# A nanobody against a helix-and-loop surface of ribosomal protein bL17

A proline set within a helix marked the site, offering a nonpolar ring to pack against and a backbone carbonyl to accept a hydrogen bond. It belonged to the target, the bacterial large ribosomal subunit protein bL17, and lay in a patch of helices and short loops bearing several arginines and a few acidic residues. All structures and outcomes described here were predicted computationally, and none was tested by experiment.

Target sequence: MRHHVKGRNFGRTKDQRTALLRSLARSLVIHERISTTEAKAKELRPIIEKLVTRARTDTVANRRLVSARLGGDDAATVKLFNTIAPRFAERAGGYTRIVKRSKIALDGRKLAYIAFVN

Starting nanobody sequence: EVQLLESGGGEVQPGGSLRLSCAASGFTLSDYRMSWYRQAPGKQREWVSTIDQLGEIGYAESVKGRFTISRDNAKNTLYLQMSSLRAEDTAVYYCAKDRYSPFSSGVGGRYYWGQGTLVTVKP

Backbone model:
Amino acid sequence: MRHHVKGRNFGRTKDQRTALLRSLARSLVIHERISTTEAKAKELRPIIEKLVTRARTDTVANRRLVSARLGGDDAATVKLFNTIAPRFAERAGGYTRIVKRSKIALDGRKLAYIAFVN
Amino acid sequence: EVQLLESGGGEVQPGGSLRLSCAASGFTLSDYRMSWYRQAPGKQREWVSTIDQLGEIGYAESVKGRFTISRDNAKNTLYLQMSSLRAEDTAVYYCAKDRYSPFSSGVGGRYYWGQGTLVTVKP
């Protein structure tokens, strides 16, 4: 079944989803607010909040771990450690908000903002 | 025996400038991520700026372009040069030392904080 190559696409879809979430994480760190589908925002939240938790403790090990999870993006890693994480020095979690957009999307998909609190 | 002592606060007119200092003792300041925070009356503490061990710097959006963080390793002192001050910059300013742990063993770890120095921007 040539048209049922979805077995192979599942592996590529999984790789594409991982790359998308990594790209969204980098964008969120750089811009501090992004718009995406509500479903993707909900998938991104636990990923990004774990990265913030790591960045609250500035060690070589934590910088390497965060950098690897952001695909080796040194600029995003520095921003997470020096700009974003310091905001949450005395907070254990709850670093992001998801806000549904009330505007009706042209294609009917539910959109949301995800942003760092403050 | 970590100690942080802020100074340089005072009263200033809008548009004015001040330089805050944070004298550190009990550790080598340049080995740590160091930050400035501020707290206005009745508000939660707000992050202002950070300089890390490699000299990489971050600023809160509300102060970017107006404040400059720096350090003097010979004096073991952190600085915050503030310019174009506004009424909303009125706060007690705190110096903070980050916790360093090469094993990420900082469960329950805490920043060390200075006593603070008051900055008042009068109309």
């Amino acid at each position: 079944m040539r048209h049922h190559v979805k077995g192979r696409n599942f592996g590529r879809t999984k790789d594409q989803r991982t790359a998308l979430l990594r790209s969204l994480a980098r964008s969120l760190v750089i811009h501090e607010r992004i718009s995406t589908t509500e479903a993707k925002a909900k998938e991104l939240r636990p990923i990004i909040e774990k990265l913030v938790t790591r960045a609250r403790t500035d060690t070589v090990a934590n910088r390497r771990l965060v950098s690897a999870r952001l695909g080796g993006d040194d600029a995003a890693t520095v921003k997470l450690f020096n700009t974003i994480a310091p905001r949450f020095a005395e907070r254990a979690g709850g670093y992001t908000r998801i806000v549904k957009r009330s505007k009706i999307a042209l294609d009917g998909r539910k959109l949301a903002y995800i942003a760092f609190v403050n | 025996e970590v100690q942080l002592l802020e100074s340089g606060g005072g009263e200033v007119q809008p548009g004015g400038s001040l330089r805050l200092s944070c004298a550190a003792s009990g550790f080598t300041l340049s080995d740590y991520r160091m930050s400035w925070y501020r707290q206005a009356p009745g508000k939660q503490r707000e992050w202002v700026s950070t300089i890390d061990q490699l000299g990489e710097i971050g600023y809160a959006e509300s102060v970017k372009g107006r404040f400059t963080i720096s350090r003097d390793n010979a004096k073991n002192t952190l600085y915050l040069q503030m310019s174009s001050l506004r009424a909303e910059d009125t706060a007690v300013y705190y110096c903070a030392k980050d916790r360093y742990s090469p094993f990420s063993s900082g469960v329950g770890g805490r920043y060390y904080w200075g006593q603070g120095t008051l900055v008042t921007v009068k109309p």

Residues were numbered sequentially along each chain, without an antibody numbering scheme. Each round mutated the parent sequence, meaning the best nanobody up to that point.

In the starting model, the binder's Tyr37, Trp47 and Thr50 gathered around that proline, target Pro86. The binder's CDR2 loop met target Arg63, Val78 and Asn82, while its framework residues Arg45 and Trp113 engaged target Glu90.

## CDR1 and the target backbone

In round 1, p.Arg33His gave a large predicted loss of binding. The binder's Arg33, in CDR1, had formed hydrogen bonds to the backbone of target Ala55, Arg56 and Phe81. It had also lain against target Asp58 and made a salt bridge with it, despite the nearby positive charge of target Arg63. With histidine, the nanobody could not be placed reliably. The short imidazole side chain probably could not span carbonyls that arginine's guanidinium group reached together.

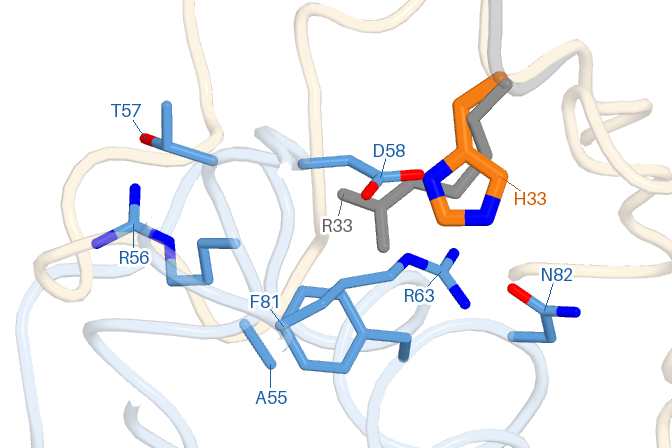
The p.Arg33His variant laid onto the parent pose, with the old side chain in gray, the new one in orange, and target residues including Ala55, Arg56, Asp58 and Phe81 in blue. Only one of the repeated predictions is pictured each time, with dashes for its possible hydrogen bonds; a bond that most other predictions lack is treated as absent in the text.

Round 2, p.Arg33Tyr + p.Gly58Asn, was strongly disfavored by the calculation. The binder's Gly58, in CDR2, had only grazed target Asn82 and Thr83, and the variant had no dependable binding geometry. Tyrosine offered length but neither the charge nor the array of donors of arginine, although the effects of the two mutations could not be separated.

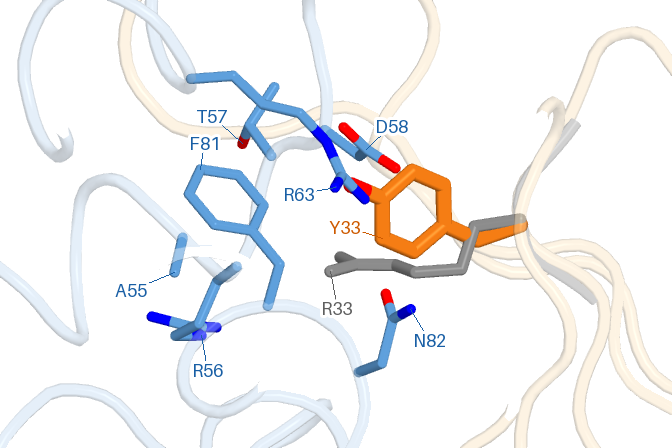
The p.Arg33Tyr mutation overlaid on the parent pose, near target Ala55, Arg56, Asp58 and Phe81.

With p.Arg33Tyr + p.Asp52Glu in round 3, predicted binding was much weaker. The binder's Asp52, in CDR2, had formed a salt bridge with target Arg63 and had both touched and hydrogen-bonded to target Asn82. Glutamate preserved the charge on a longer arm, yet no convincing complex emerged. The missing arginine, common to all the rounds so far, was a likely contributor.

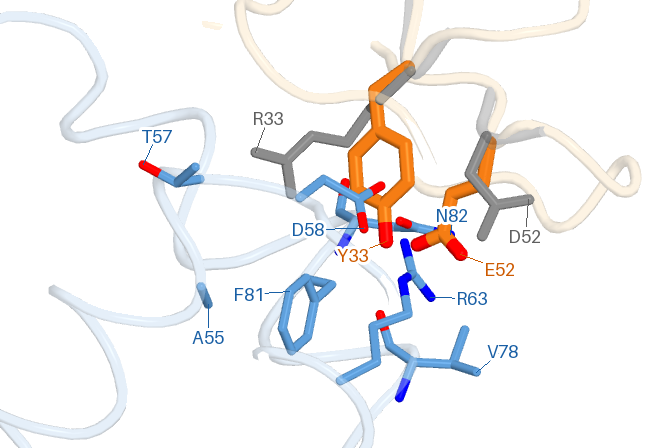
The p.Arg33Tyr + p.Asp52Glu variant overlaid on the parent pose, with target Asp58, Arg63, Phe81 and Asn82.

## CDR2 beside the proline

Round 4 introduced p.Thr50Ile, which was expected to reduce affinity greatly. The binder's Thr50 had nestled against target Asn82 and Pro86, whereas the variant's position on the target was uncertain. Isoleucine kept the branching of threonine but replaced its hydroxyl with an ethyl group, which may have been too bulky or too nonpolar for the space.

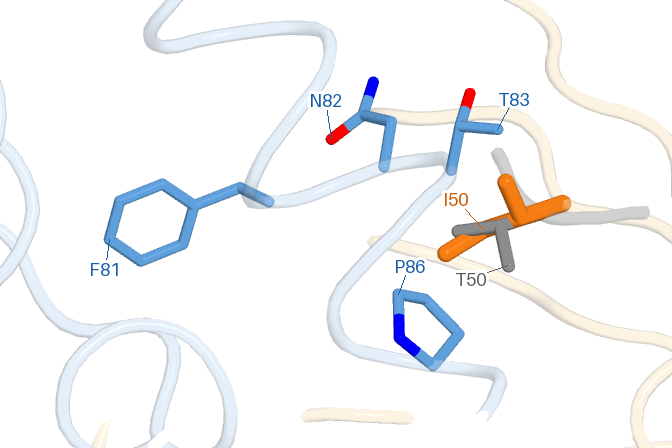
The p.Thr50Ile mutation beside target Phe81, Asn82, Thr83 and Pro86.

## The two ends of CDR3

In round 5, p.Asp98His was predicted to be harmful. The binder's Asp98 had made only glancing contact with target Arg56 and Asp58, and the histidine variant lacked a trustworthy pose. Such faint contacts explained little, though a small acidic residue may have suited the surroundings of target Arg56 or helped to shape CDR3.

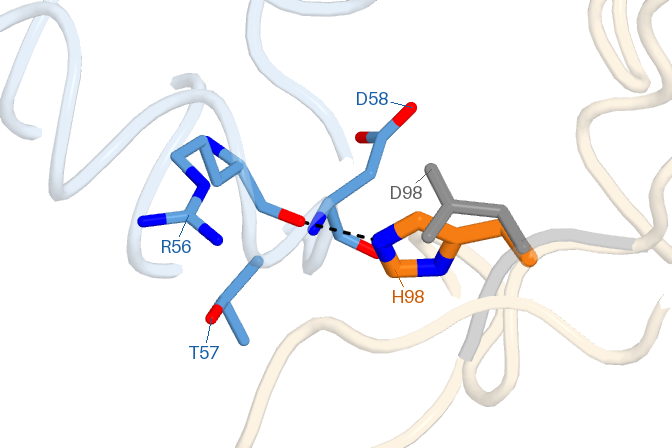
The p.Asp98His mutation beside target Arg56, Thr57 and Asp58.

Round 6 tested p.Asp98Tyr and returned a large predicted loss. The light contact with target Arg56 and Asp58 again gave way to an unresolved complex. The larger ring fared worse than histidine, which was consistent with crowding, although both mutations also removed a negative charge.

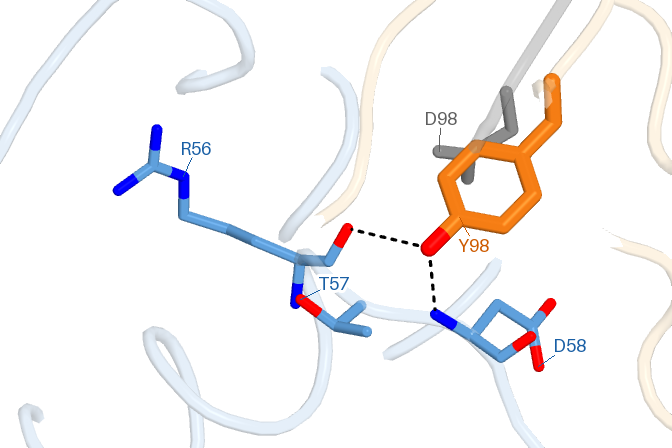
The p.Asp98Tyr mutation beside target Arg56, Thr57 and Asp58.

For p.Tyr111Val, in round 7, predicted binding was weaker. The binder's Tyr111, at the far end of CDR3, had rested on target Ala89, but no reliable arrangement was found with valine. A short side chain branched close to the backbone may have failed to reach the alanine's methyl group.

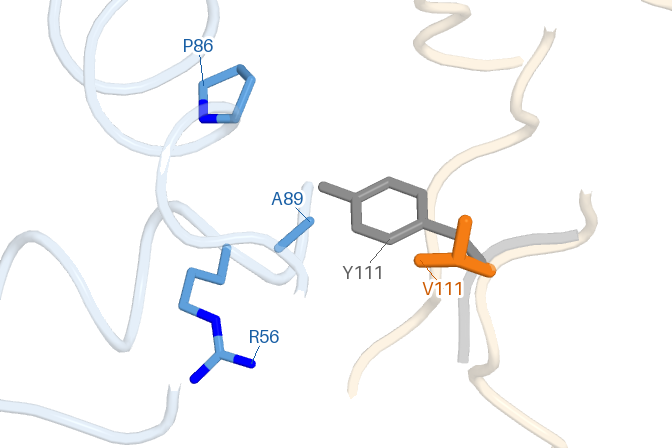
The p.Tyr111Val mutation with target Arg56, Pro86 and Ala89.

## The surface between target Asp58 and Asn82

Round 8 combined p.Arg33Gln + p.Gly58Ser, a pair predicted to be very harmful. Neither the arginine's bonds to the target backbone nor the glycine's approach to target Asn82 and Thr83 had a clear counterpart, because the variant could not be positioned with confidence. Either mutation might have been responsible.

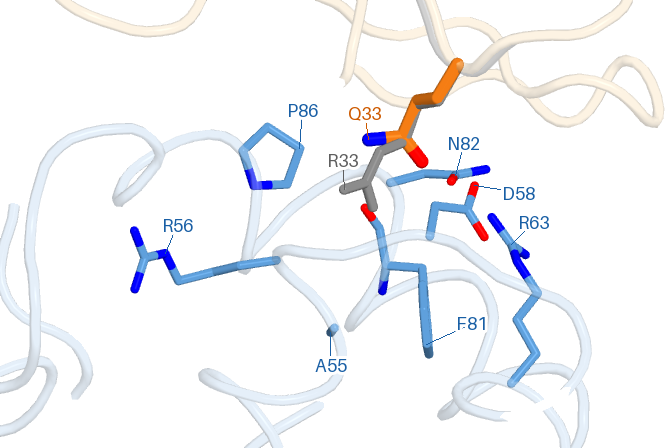
The p.Arg33Gln mutation superimposed on the parent pose, among target Ala55, Arg56, Asp58, Phe81 and Pro86.

In round 9, p.Arg33Gln alone was strongly disfavored by the calculation. The binding mode was again undefined, so the serine had not been needed for a loss of this size. Glutamine could donate hydrogen bonds, but it was neutral and probably too short to link the backbone of target Ala55 and Arg56 with that of Phe81.

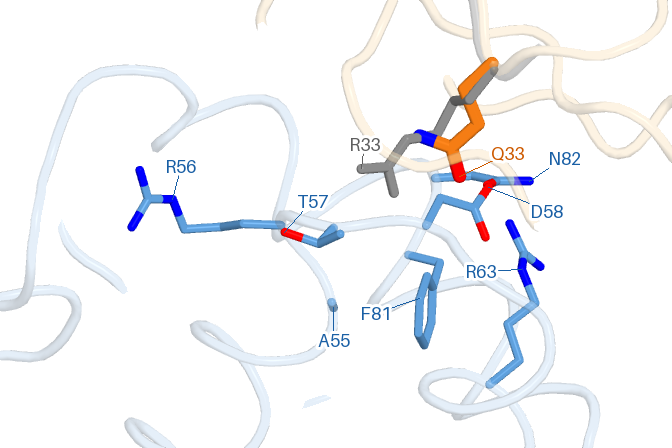
The p.Arg33Gln variant superimposed on the parent pose, among target Ala55, Arg56, Thr57, Asp58 and Phe81.

Round 10, p.Asp52Thr + p.Asp98Asn, was expected to reduce affinity sharply. It removed the binder carboxylate paired with target Arg63 as well as the one near target Arg56, and left no credible pose. The loss of negative charge facing a basic surface might have mattered, but the result could not be assigned to either position.

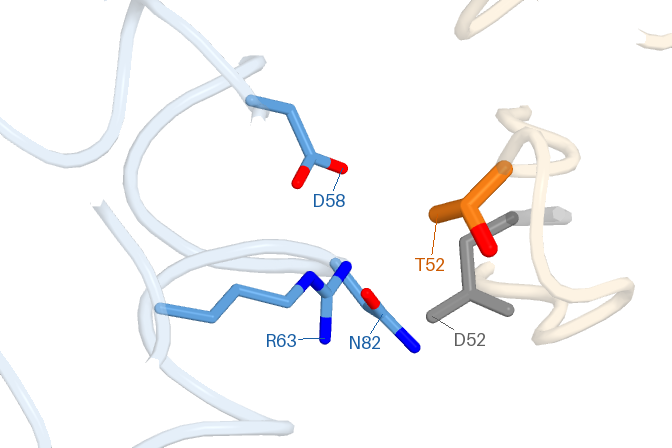
The p.Asp52Thr mutation with target Asp58, Arg63 and Asn82.

In round 11, p.Arg33Gly brought a large predicted loss. Glycine had no side chain to offer target Asp58 or the neighboring carbonyls, and the model settled on no clear complex. Since this mutation added no bulk, it suggested that the earlier replacements had suffered at least partly from losing the arginine's own interactions.

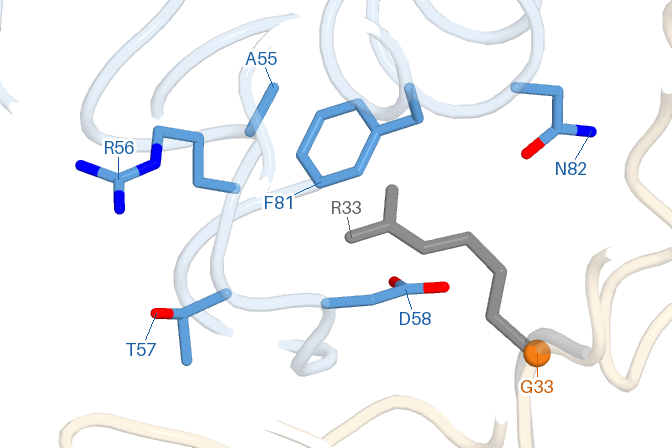
The p.Arg33Gly variant laid onto the parent pose, near target Ala55, Arg56, Asp58 and Phe81.

Round 12 brought in p.Thr50His, and predicted binding became far weaker. Threonine's fit against target Asn82 and Pro86 was replaced by an uncertain placement of the whole nanobody. With both a polar ring and an aliphatic chain disfavored here, excess size was the simplest shared explanation. The starting design remained the parent sequence.

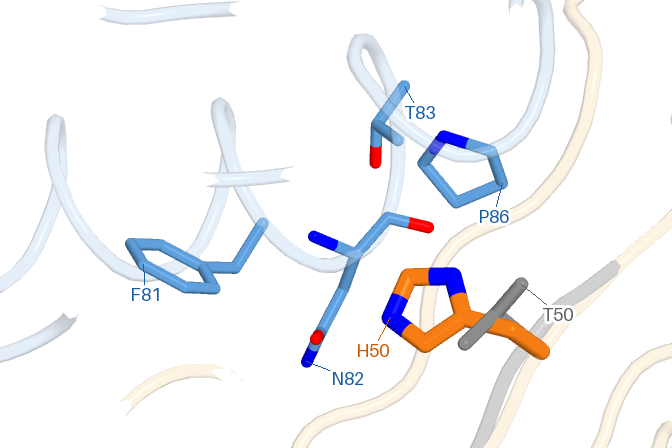
The p.Thr50His variant laid onto the parent pose, beside target Phe81, Asn82, Thr83 and Pro86.

## Along the loop at target Asp58 and Thr59

In round 13, p.Tyr100Gly produced a large predicted gain. Binder position 100, in CDR3, only skimmed target Asp58 and Thr59 with either residue, and elsewhere the binder's Thr50 lost its packing against target Pro86. The contacts therefore did not explain the gain. Glycine may have removed an awkward ring or allowed CDR3 a backbone conformation that was difficult for tyrosine. The mutation entered the parent sequence.

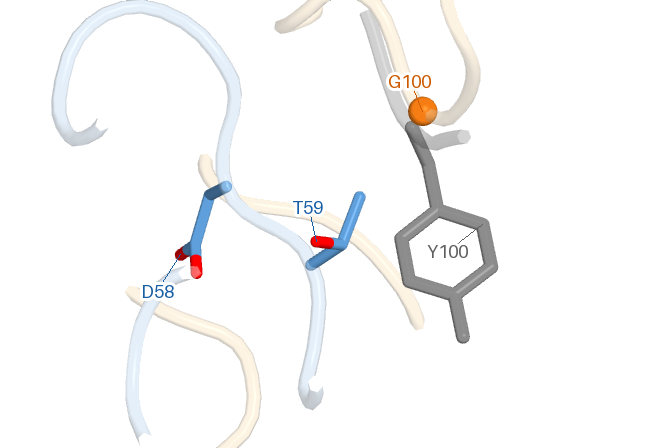
The p.Tyr100Gly mutation beside target Asp58 and Thr59.

Round 14 repeated p.Arg33Gln in the new parent sequence, where it was predicted to be severely harmful. In this parent, the binder's Arg33 had still bonded to the backbone of target Ala55, Arg56 and Phe81, but had touched target Asp58 without a salt bridge. Glutamine again yielded no dependable pose, suggesting that the arginine's value lay more in its backbone hydrogen bonds than in the ion pair.

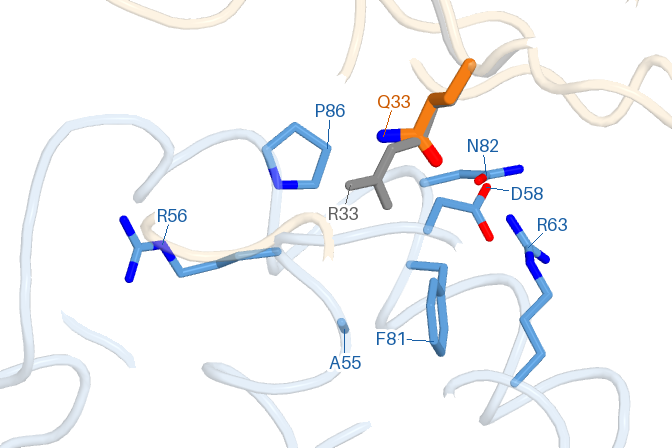
The p.Arg33Gln variant overlaid on the parent pose, with target Ala55, Arg56, Asp58, Arg63 and Phe81.

## CDR2 and CDR3 across the site

The mutations of round 15, p.Asp52Tyr + p.Arg99Tyr, were heavily disfavored by the calculation. The binder's Asp52 had engaged target Arg63 and Asn82. Its Arg99, in CDR3, had packed against target Thr57 and hydrogen-bonded both to that residue and to the backbone of target Ala89, despite lying near the like charge of target Arg56. The variant could not be placed securely. Rigid aromatic rings may have suited these polar contacts poorly, but the share of each was unknown.

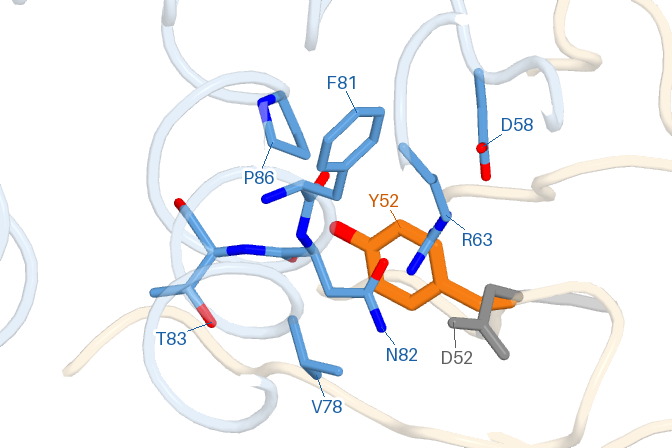
The p.Asp52Tyr mutation overlaid on the parent pose, near target Asp58, Arg63, Val78 and Asn82.

In round 16, p.Asp52Thr on its own was expected to enhance affinity. Threonine kept the packing against target Asn82 but gave up the hydrogen bond to it and the salt bridge with target Arg63. Target Asn82 also lost its contact with binder Trp47 and its hydrogen bond to the backbone of binder Glu56.

In exchange, binder Thr50 regained its contact with target Pro86, binder Gln53 hydrogen-bonded to target Asp58, and binder Leu54 settled against target Arg63. This adjusted fit of CDR2 apparently outweighed the salt bridge, a type of interaction often offset by the cost of stripping water from the charges. The mutation was carried forward. Its different fate in round 10 could have reflected the accompanying p.Asp98Asn or the presence of binder Tyr100.

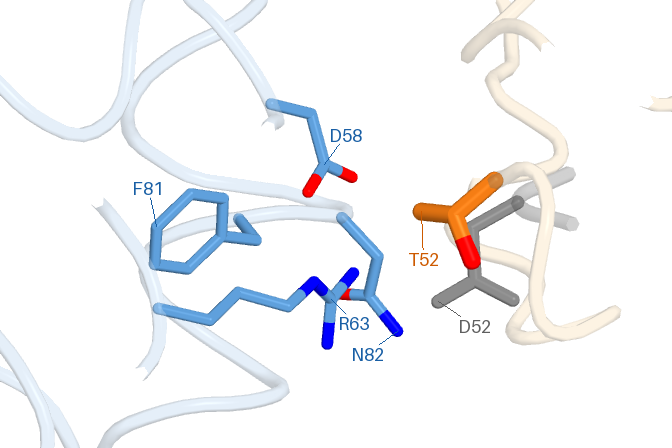
The p.Asp52Thr mutation with target Asp58, Arg63, Phe81 and Asn82.

With p.Gln53Arg + p.Tyr111Leu in round 17, predicted binding was stronger. The binder's Gln53, in CDR2, had hydrogen-bonded to the backbone and side chain of target Asp58, whereas arginine merely brushed target Asp58 and Val60. Binder Leu111 maintained the packing on target Ala89, perhaps because leucine extended farther than valine. The contacts gave no clear reason for the gain, and neither mutation could be credited alone. Both joined the parent sequence.

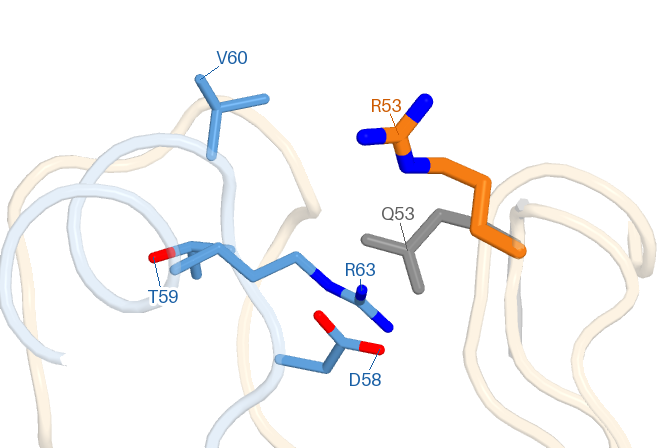
The p.Gln53Arg mutation beside target Asp58, Thr59, Val60 and Arg63.

Round 18 paired p.Gly58Ala + p.Asp98Ser and led to a large predicted loss. Binder Ala58 pressed against target Asn82 and Thr83, which glycine had scarcely reached. Binder Asp98 had by then been hydrogen-bonded to the backbone of target Asp58, but serine made no consistent contact.

The nanobody also shifted on the target. Its Ser105 gained a main-chain hydrogen bond with target Asp58, and its Arg33 gained a salt bridge with the same residue. However, that arginine moved near the positive target Arg63 and lost its bonds to the backbone of target Ala55 and Arg56, while binder Thr50 came away from target Asn82. The added methyl group may have acted as a wedge, or the lost carboxylate may have released CDR3. Neither mutation was kept.

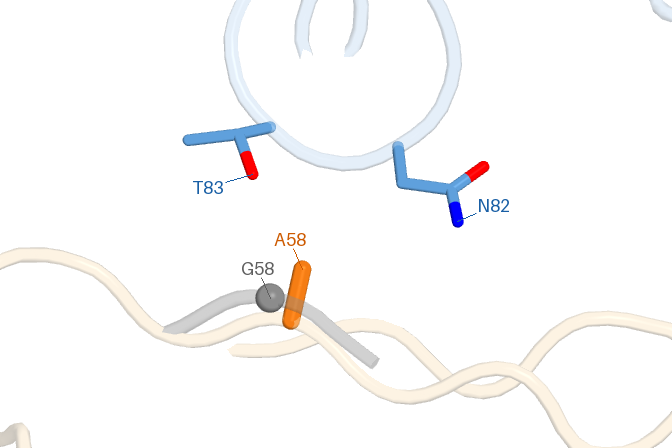
The p.Gly58Ala mutation beside target Asn82 and Thr83.

## The interface as a whole

The best design carried p.Asp52Thr + p.Gln53Arg + p.Tyr100Gly + p.Tyr111Leu. Its predicted binding was much stronger than that of the starting nanobody, and its interface was modelled with confidence.

Final nanobody sequence: EVQLLESGGGEVQPGGSLRLSCAASGFTLSDYRMSWYRQAPGKQREWVSTITRLGEIGYAESVKGRFTISRDNAKNTLYLQMSSLRAEDTAVYYCAKDRGSPFSSGVGGRLYWGQGTLVTVKP

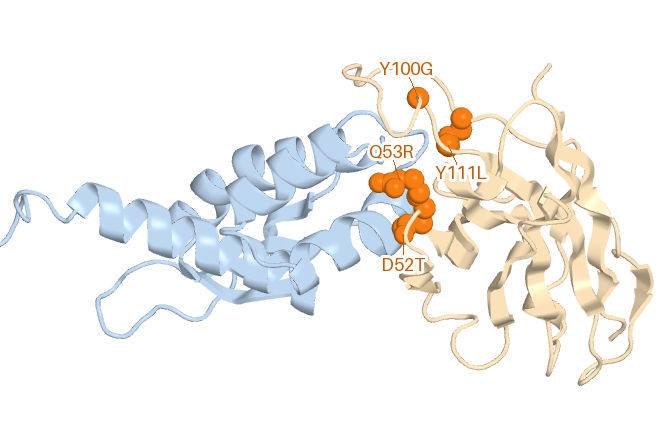
The whole final complex, with the target in pale blue, the binder in pale orange and the side chains that differ from the start as orange spheres.

The predictions most consistently favored arginine at binder position 33, long enough to donate hydrogen bonds to the backbone of target Ala55, Arg56 and Phe81. They favored compact threonines at binder positions 50 and 52 against target Asn82, with the former also meeting target Pro86. In the binder's CDR3, they preferred aspartate at 98 facing the backbone of target Asp58, glycine over tyrosine at 100, and a side chain at 111 able to reach target Ala89, as leucine and tyrosine did.

Other contacts supported the final model without being tested individually. Binder Tyr37, Trp47 and Trp113 covered the target surface from Thr83 to Glu90, and binder Glu56 paired with target Arg63. Binder Arg99, Pro102 and Val107 lined the target stretch from Arg54 to Val60.

The calculations argued against replacing the binder's Arg33, enlarging its residue 50, or placing a ring at 98 or valine at 111. Changes to binder Gly58 were disfavored too, though they were only tried alongside other mutations. Overall, the predictions favored a close fit and hydrogen bonds to the target backbone, even where these came at the expense of a salt bridge.